The surface this binder covers is a shallow, largely oily patch formed by several loops and helices of the target, with acidic side chains around its edges. The target is a low molecular weight protein arginine phosphatase from a Clostridiaceae bacterium, a member of a family of enzymes that remove phosphate groups from proteins. Everything that follows, structures and binding outcomes alike, was computed, and nothing was measured at the bench.

The target sequence was: MSTGTDCAVLSEPMSEAQTVENNSPELILAFVCTGNTCRSPMAAALFEYLNARQPLPLPVRAESAGLMAAEGAPASANAKRALDEDYPGIRDLSEHRARGLNAELIERAGLLLTMESSHAEYLRYILPEYAHKIAGIYEYALDRSDGSVADPYGGDLEVYRATAREIHNLIVELLPRLRREINAASGK

The binder was a 68-residue minibinder, and the starting design read: RFRRRGGSMRKLSPRNRRILERFPSLFELLEFVVERRRERDGDDGDDDDEIINELLEELLEPEEIDEQ

Folding the sequences together gives this model.
């Protein structure tokens, strides 16, 4: 096999776009949860927060989606508040609108990270041709196939703070692997 | 752009169709899934509702079904 499974898209030619010699392709990292109002928008914001401070070797954009999103729903007030208070300068979630995971995002993403391990298992099962770029966040960060970030829905602000800390720590843990896979795809 | 109204999932049960109509993005995703399966495995006619039911059972809590 050529490169690592989770970042294989980085080494493949873009669909109709030509890869120019002196340009690196942009990587789309998609965080997926159920509703796209709490965990996955927090994860996307936390990823951008951390990446801005120690940039990866190529542009990486974080997006988020939900398997059961109510399209257009705002991010949870407690998710926004937890991030605003604990991560100064992080992207403001006030403009976030929930969106569903769809074919367009699945095709564009170079890596999809699900907040729950069961979501990754089911997505890989139903979309085996995309399985190489689908993983649970605990699986990708820590090699733990059974880990999940619990849904904070119904909790108070402190539950959302704890969820944000958990996601932050998982992103810190996954960045070395992601950097290695980006470098391996670029270096050949 | 990948939407197909009902065509890809003709054998969908009335229950599952009602659920998916409340969640248009999931409906679109599952149509994409069914199309990929057909391209991969050929059209065998009867699998679609079973796969959709399994996914819905995994993703839906009972109260999500009843909240409308």
């Amino acid at each position: 096999m050529s490169t690592g499974t989770d970042c294989a898209v980085l080494s493949e030619p873009m669909s109709e776009a030509q890869t120019v010699e002196n340009n690196s392709p942009e990587l789309i990292l998609a965080f997926v949860c159920t509703g796209n109002t709490c965990r996955s928008p927090m994860a996307a914001a936390l990823f951008e927060y951390l990446n801005a401070r120690q940039p990866l070797p190529l542009p990486v954009r974080a997006e988020s989606a939900g398997l059961m999103a109510a399209e257009g729903a705002p991010a949870s007030a407690n998710a926004k508040r937890a991030l605003d208070e604990d991560y100064p300068g992080i992207r403001d979630l006030s403009e976030h609108r929930a969106r569903g995971l769809n074919a367009e995002l699945i095709e564009r993403a170079g890596l999809l990270l699900t907040m729950e391990s069961s979501h990754a298992e089911y997505l890989r099962y139903i979309l085996p041709e995309y399985a190489h770029k689908i993983a649970g966040i605990y699986e990708y960060a820590l090699d733990r196939s059974d880990g999940s970030v619990a849904d904070p829905y119904g909790g108070d602000l402190e539950v959302y703070r704890a969820t944000a800390r958990e996601i932050h720590n998982l992103i810190v843990e996954l960045l070395p692997r992601l950097r290695r896979e980006i470098n391996a795809a670029s270096g050949k | 752009r990948f939407r197909r109204r009902g065509g890809s999932m003709r054998k969908l049960s009335p229950r599952n169709r009602r659920i998916l109509e409340r969640f248009p993005s999931l409906f679109e995703l599952l149509e994409f899934v069914v199309e990929r399966r057909r391209e991969r495995d050929g059209d065998d006619g009867d699998d679609d509702d079973e796969i959709i039911n399994e996914l819905l059972e995994e993703l839906l809590e009972p109260e999500e079904i009843d909240e409308q």

Two binder helices did most of the work. On helix 2, F32 lay against the target's A103, L127 and Y130, V33 covered I126 and L127, and L26 sat on M68. Further along, R36 leaned on E129, and R40 formed a salt bridge with that same acid. S25, at the near end of the helix, hydrogen-bonded to E71. On helix 3, L59 and L60 covered M68, and E58 hydrogen-bonded to S118. F23, in the loop before helix 2, also rested on M68. I will call the best design so far the parent. Each new design changed one or two residues of the parent, and replaced it only if it was predicted to do better.

The first mutation was L29E, on helix 2. By the model, this design was less likely to bind than the parent. L29 had made only light contact with the target's L67, L101 and I106, and the glutamate could not be placed with confidence. A likely reason is that a negative charge gains little among three oily side chains. The parent stayed as it was.

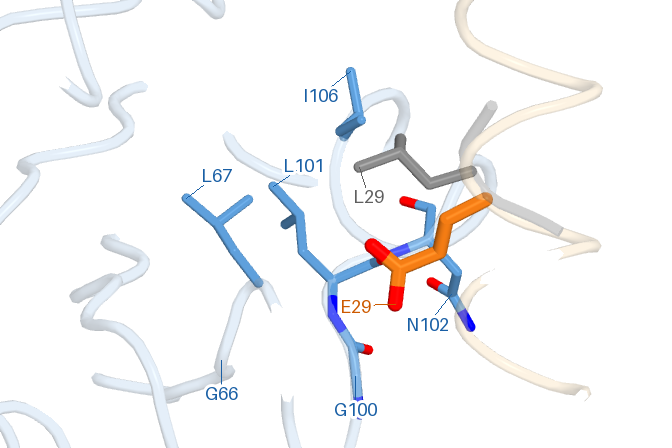
L29E laid onto the earlier design's pose, with the old side chain in gray, the new one in orange, and target residues G66, L67, G100, L101, N102 and I106 in blue. Each close-up shows one of several predicted models, with close polar atoms joined by dashes; the discussion ignores those that don't recur across predictions.

Next came V33D, one helical turn further along. This mutation was predicted to weaken binding. The valine had packed against I126 and L127 of the target, and the aspartate that took its place had no reliable position in the model. Here too the simplest inference is chemical: a small oily side chain suited two oily neighbors, and a charged one did not. The starting design remained the parent.

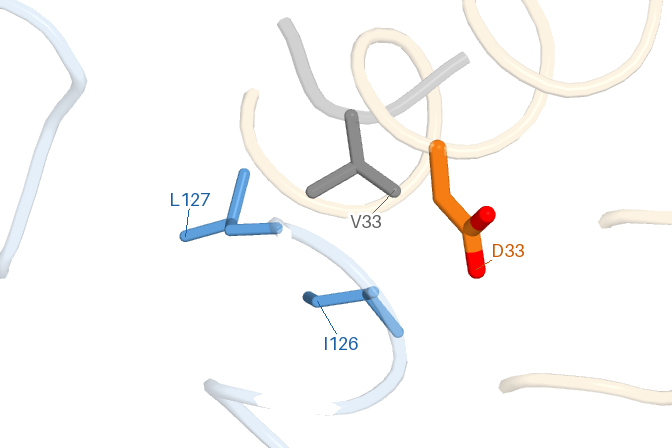
V33D, with target residues I126 and L127.

The third design carried F2V, in the loop near the start of the binder. By the model it was about as likely to bind as the parent. Neither the phenylalanine nor the valine held any lasting contact with the target, so a change there had little to disturb. L55, far away on helix 3, did settle against the target's Y122 in this model, but the prediction hardly moved. The parent was kept.

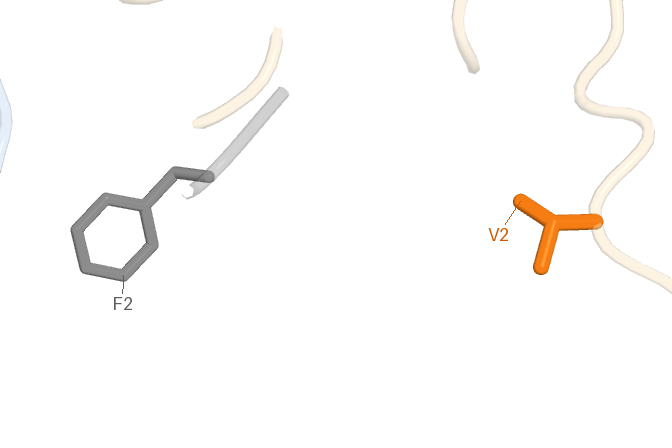
F2V, with the old binder laid onto the new pose and no target residue close enough to be drawn.

Then two mutations were made together, L26Y/E54L, one on helix 2 and one on helix 3. The pair was less likely to bind, by the model. Y26 covered both L67 and M68 of the target, where leucine had covered only M68, so contact at that position actually grew. E54 had lightly touched Y125, and L54 held nothing steady. The added contact at 26 evidently did not pay for itself, but the two changes were never separated, and neither can be blamed alone. The parent did not change.

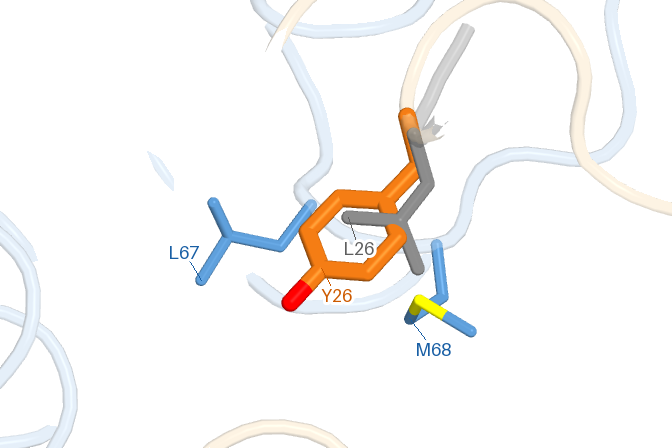
L26Y, with target residues L67 and M68.

The fifth design changed one residue on helix 3, L55Y. It was predicted to strengthen binding by a wide margin. The leucine had only brushed the target's Y122 and I126. The tyrosine packed against Y125 and I126, while the backbone at position 55 formed a hydrogen bond to Y122. F23 also picked up contact with A69. A larger aromatic side chain probably filled space that leucine had left open beside the target's own aromatic residues. This design became the new parent, so Y55 was present in every design after it.

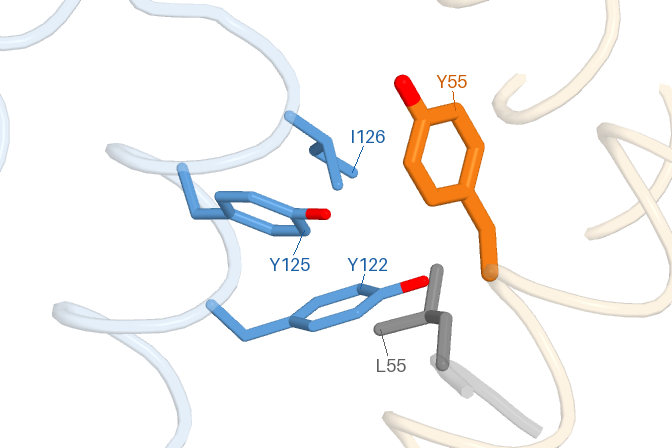
L55Y, with target residues Y122, Y125 and I126.

From that parent, L26A/L29Q changed two leucines on helix 2. The design was much less likely to bind, by the model. In the new parent L26 lightly touched L67 and M68, and L29 lightly touched L67, L101 and I106. Neither replacement could be placed with confidence. Alanine is smaller and glutamine is polar, so the helix probably lost oily surface facing the target, though the pair does not show which loss mattered more. The Y55 design stayed the parent.

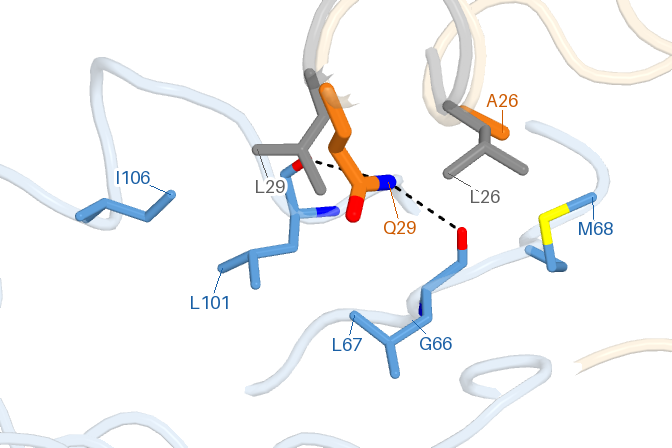
L26A and L29Q, with target residues G66, L67, M68, L101 and I106.

L60K, on helix 3, was the next mutation, and it was predicted to weaken binding. L60 had touched the target's M68 lightly, and the lysine held no steady contact at all. Nearby, Y55 turned toward L67 and Y122 and gave up Y125, while R36 let go of L127 and L59 let go of Y122. A positive charge was probably a poor substitute for an oily side chain next to methionine. The parent carried on unchanged.

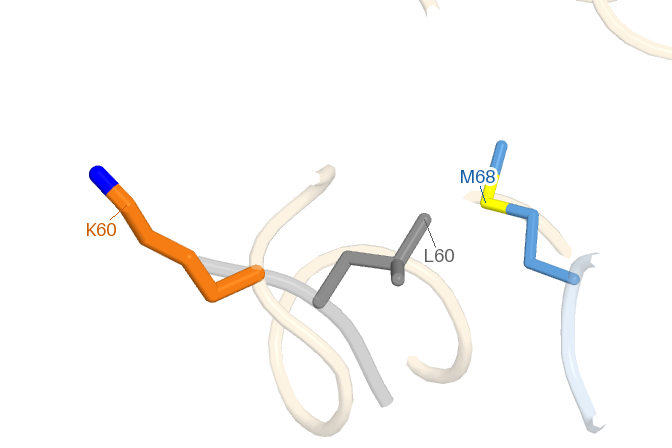
L60K, with target residue M68.

Back on helix 2, L26F exchanged one oily side chain for a larger, aromatic one. By the model, this design was far less likely to bind. Leucine had made slight contact with L67 and M68, and the phenylalanine had no dependable position. Both residues are oily, so polarity cannot be the reason, and the contacts do not supply another. The parent was retained.

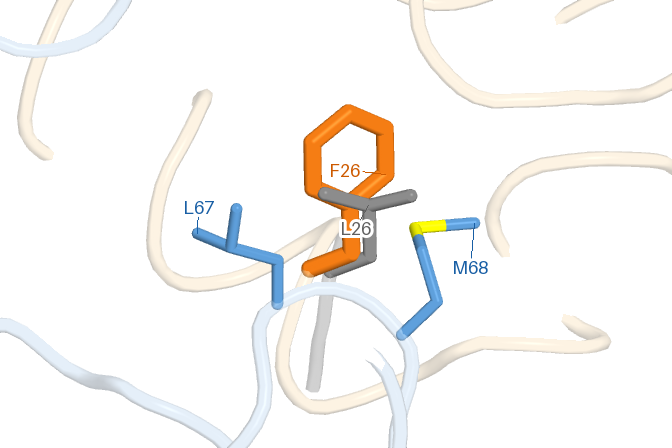
L26F, with target residues L67 and M68.

E58F, on helix 3, put an aromatic ring where a glutamate had been. The mutation was predicted to weaken binding. In the parent, E58 only skimmed Y122 and Y125, whereas F58 packed against S118, H119 and Y122. Against that gain, the backbone hydrogen bond from Y55 to Y122 disappeared. Losing it may have cost more than the new packing returned, and the glutamate stayed in the parent.

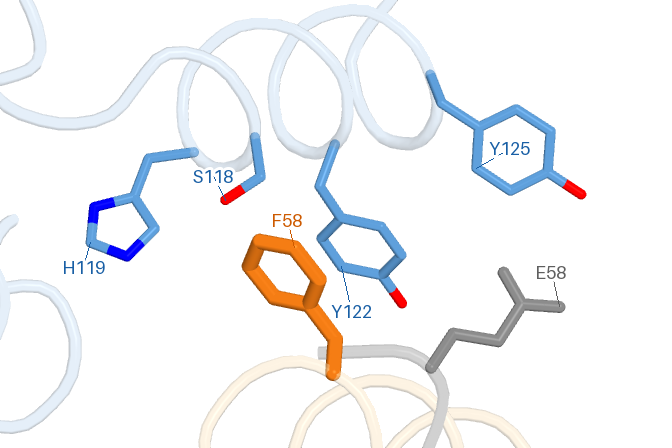
E58F, with target residues S118, H119, Y122 and Y125.

L29M/L30E altered two neighbors on helix 2. This design was much less likely to bind, by the model. L29 had lightly touched L67, L101 and I106, L30 had lightly touched Y122 and I126, and neither new side chain was placed confidently. Methionine is still oily, so the charge introduced at 30 is the more obvious suspect, but the two were not tested apart. The parent stood.

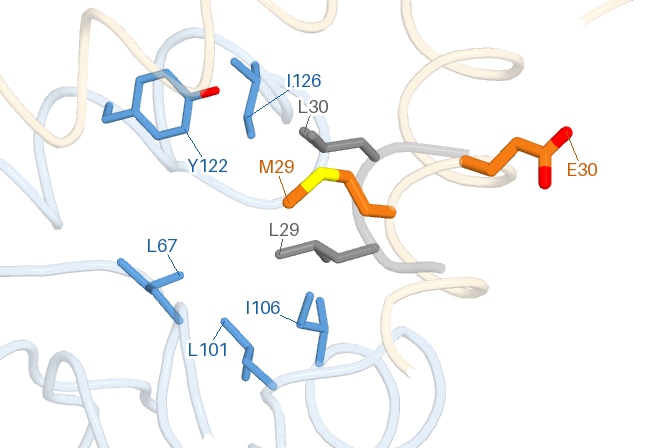
L29M and L30E laid onto the earlier design's pose, with target residues L67, L101, I106, Y122 and I126.

The following design, L26W/R36Y, placed two aromatic residues on helix 2. It was predicted to weaken binding severely. L26 had offered slight contact to L67 and M68, while R36 had packed against L127 and E129. The model was unsure of both replacements. Tyrosine lacks the positive charge that arginine held beside the acidic E129, which may have contributed, but the tryptophan was there too and the blame cannot be divided. The parent was left in place.

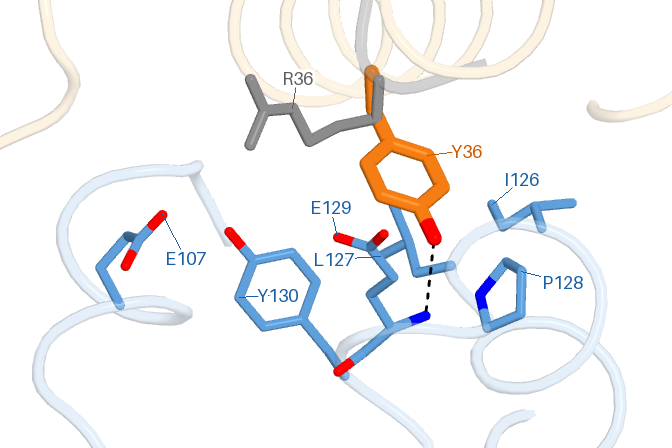
R36Y, with target residues E107, I126, L127, P128, E129 and Y130.

With L30W/V33M, both new side chains on helix 2 were oily. Even so, by the model the design was far less likely to bind. M33 kept the valine's contacts with I126 and L127, while W30 found no lasting contact in place of leucine's light touch on Y122 and I126. F32 gained I106, and helix 3 made new contacts with Y122 through I51 and E54, but Y55 lost its packing on both Y125 and I126. The bulk of the tryptophan may have disturbed the fit, although the methionine cannot be cleared. The parent was unchanged.

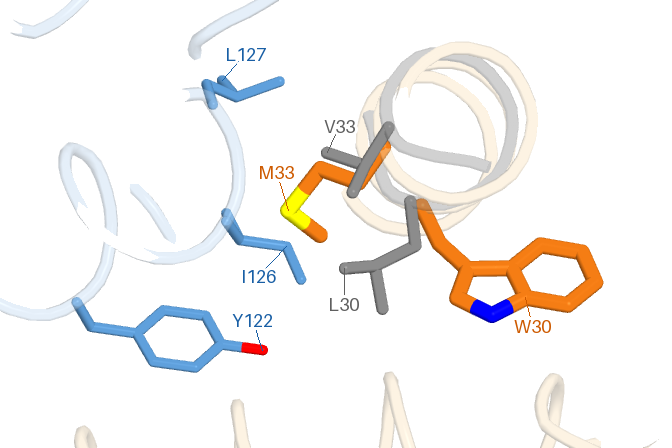
L30W and V33M, with target residues Y122, I126 and L127.

F23R/L59Y changed the loop before helix 2 and a position on helix 3. Together these were predicted to weaken binding markedly. F23 had packed on M68 and A69, and the side chain of R23 instead made a hydrogen bond to the backbone of A69. Y59 touched L67, M68, H119 and Y122, more of the target than the leucine, which had packed on Y122. One hydrogen bond may not have made up for the lost oily packing at 23, but the design does not isolate that position. The parent held.

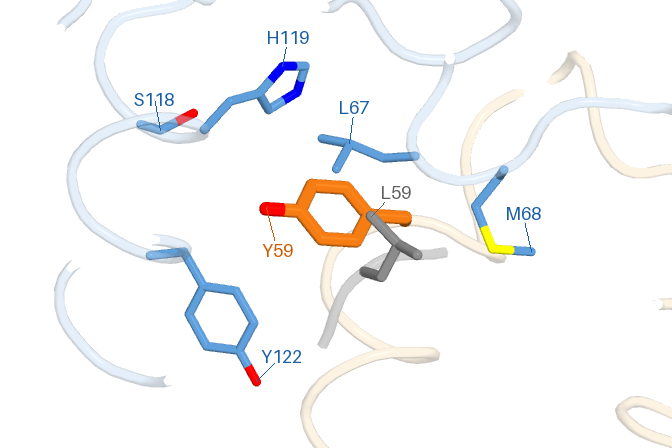
L59Y, with the old binder laid onto the new pose and target residues L67, M68, S118, H119 and Y122.

L29R returned to a familiar spot on helix 2. The design was much less likely to bind, by the model. As before, the leucine had rested lightly near L67, L101 and I106, and the arginine could not be placed reliably. A positive charge seemed no better suited to those oily neighbors than the negative one tried earlier. The parent remained.

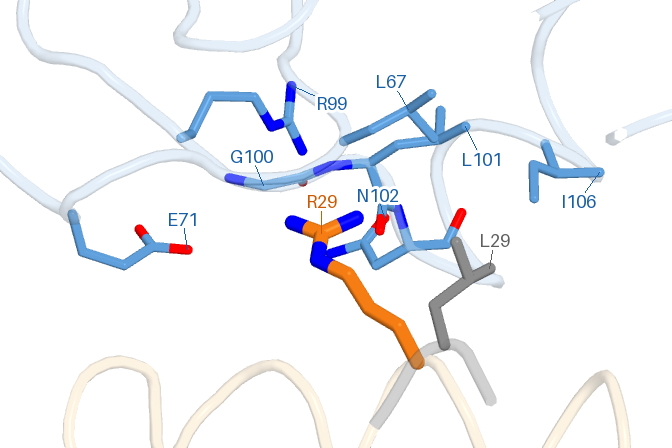
L29R laid onto the earlier design's pose, with target residues L67, E71, R99, G100, L101, N102 and I106.

L26I was among the gentlest mutations of all, swapping leucine for a side chain with the same atoms in a different branching pattern. Yet it was predicted to weaken binding greatly. Leucine's light contact with L67 and M68 gave way to an isoleucine without a trustworthy position. Size and oiliness barely changed, so the contacts leave this result unexplained. The parent kept its leucine.

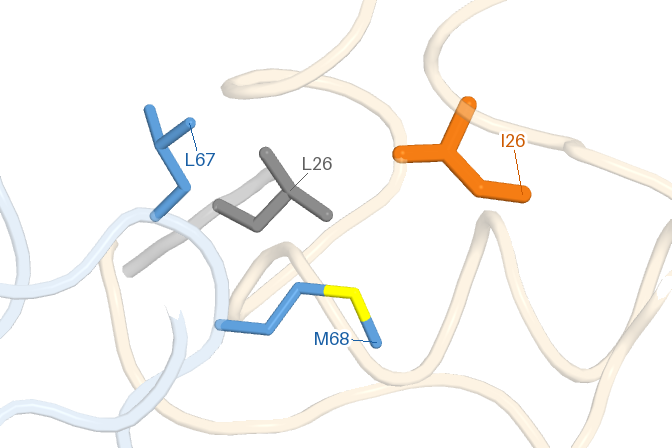
L26I laid onto the earlier design's pose, with target residues L67 and M68.

L26N tried a polar side chain at the same place. By the model, this design too was far less likely to bind. On paper the contacts looked richer: N26 hydrogen-bonded to the backbone of G66, L67 and A69 and packed on L67, P24 reached E71, and L29 reached L101 and N102. But the whole binder shifted, and R36 lost L127 while Y55 lost Y125. The new hydrogen bonds may not have repaid the cost of that shift. The parent survived again.

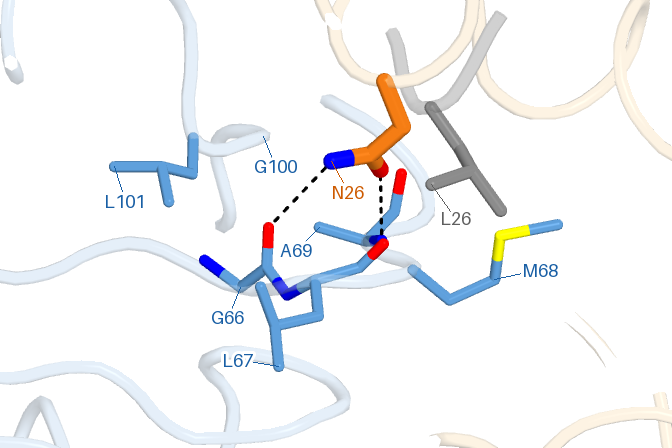
L26N, with target residues G66, L67, M68, A69, G100 and L101.

L29F/E63L combined a change on helix 2 with one in the loop after helix 3. The pair was more likely to bind, by the model, and by a plain margin. In place of leucine's faint contacts, F29 packed on L101, N102, I106, L123, I126 and L127. Position 63 had no steady contact before or after. S25 also packed on E71 and L59 on M68, though Y55 lost Y125. The large aromatic side chain probably covered more of the oily patch, but E63L was never tested alone, so its share is unknown. This design became the parent.

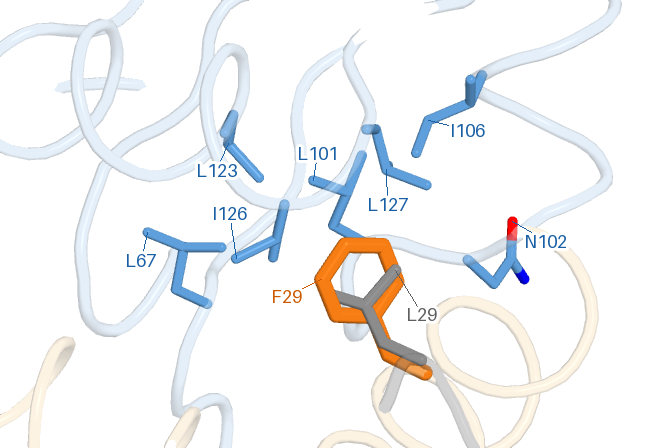
L29F, with target residues L67, L101, N102, I106, L123, I126 and L127.

That was the last design, and it finished as the best of all, predicted to bind far better than the start. It differed by three mutations, L29F, L55Y and E63L, and its sequence was: RFRRRGGSMRKLSPRNRRILERFPSLFEFLEFVVERRRERDGDDGDDDDEIINEYLEELLEPLEIDEQ

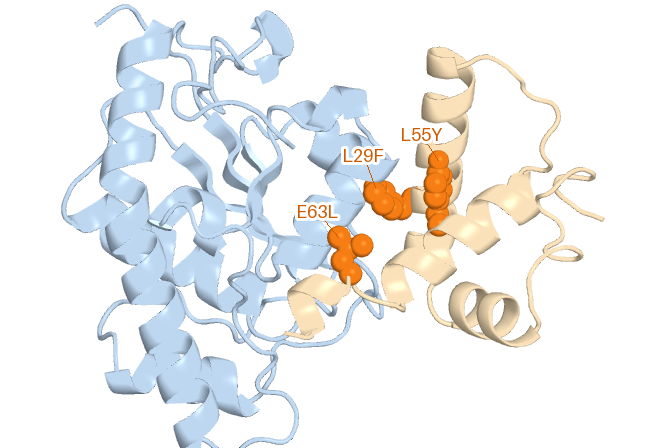
The whole final complex, with the target in pale blue, the binder in pale orange, and the side chains that differ from the start as orange spheres.

So what did this target want from a binder? The predictions favored an oily face on helix 2, with F29, F32 and V33 spread over L101, I106, I126 and L127. At 29, an aromatic side chain did well, though alongside E63L, while every charged or polar replacement did poorly. At 33, a small oily residue was favored over a charged one. Position 55 on helix 3 gave the clearest lesson, because L55Y was tested alone: a tyrosine was strongly preferred there, beside Y122 and I126.

Leucine was best kept at 26. Six replacements, large and small, oily and polar, all lowered the prediction, three of them as single mutations, and their contacts did not say why. L60 was better oily than positively charged, and E58 was better left as glutamate than made aromatic. F23 and L59 packed around M68 in the final design, and the one design that changed both fared badly.

At the rim, R36 paired with E107 and R40 with E129, so positive charge suited the acidic edge. S25 met E71 with a hydrogen bond. R40, S25 and F32 were never varied, so their value is inferred from contacts alone. What the predictions advised against was charge facing the oily center, and trusting a longer list of contacts by itself, since Y26, F58 and N26 all gained contacts in designs predicted to bind less well.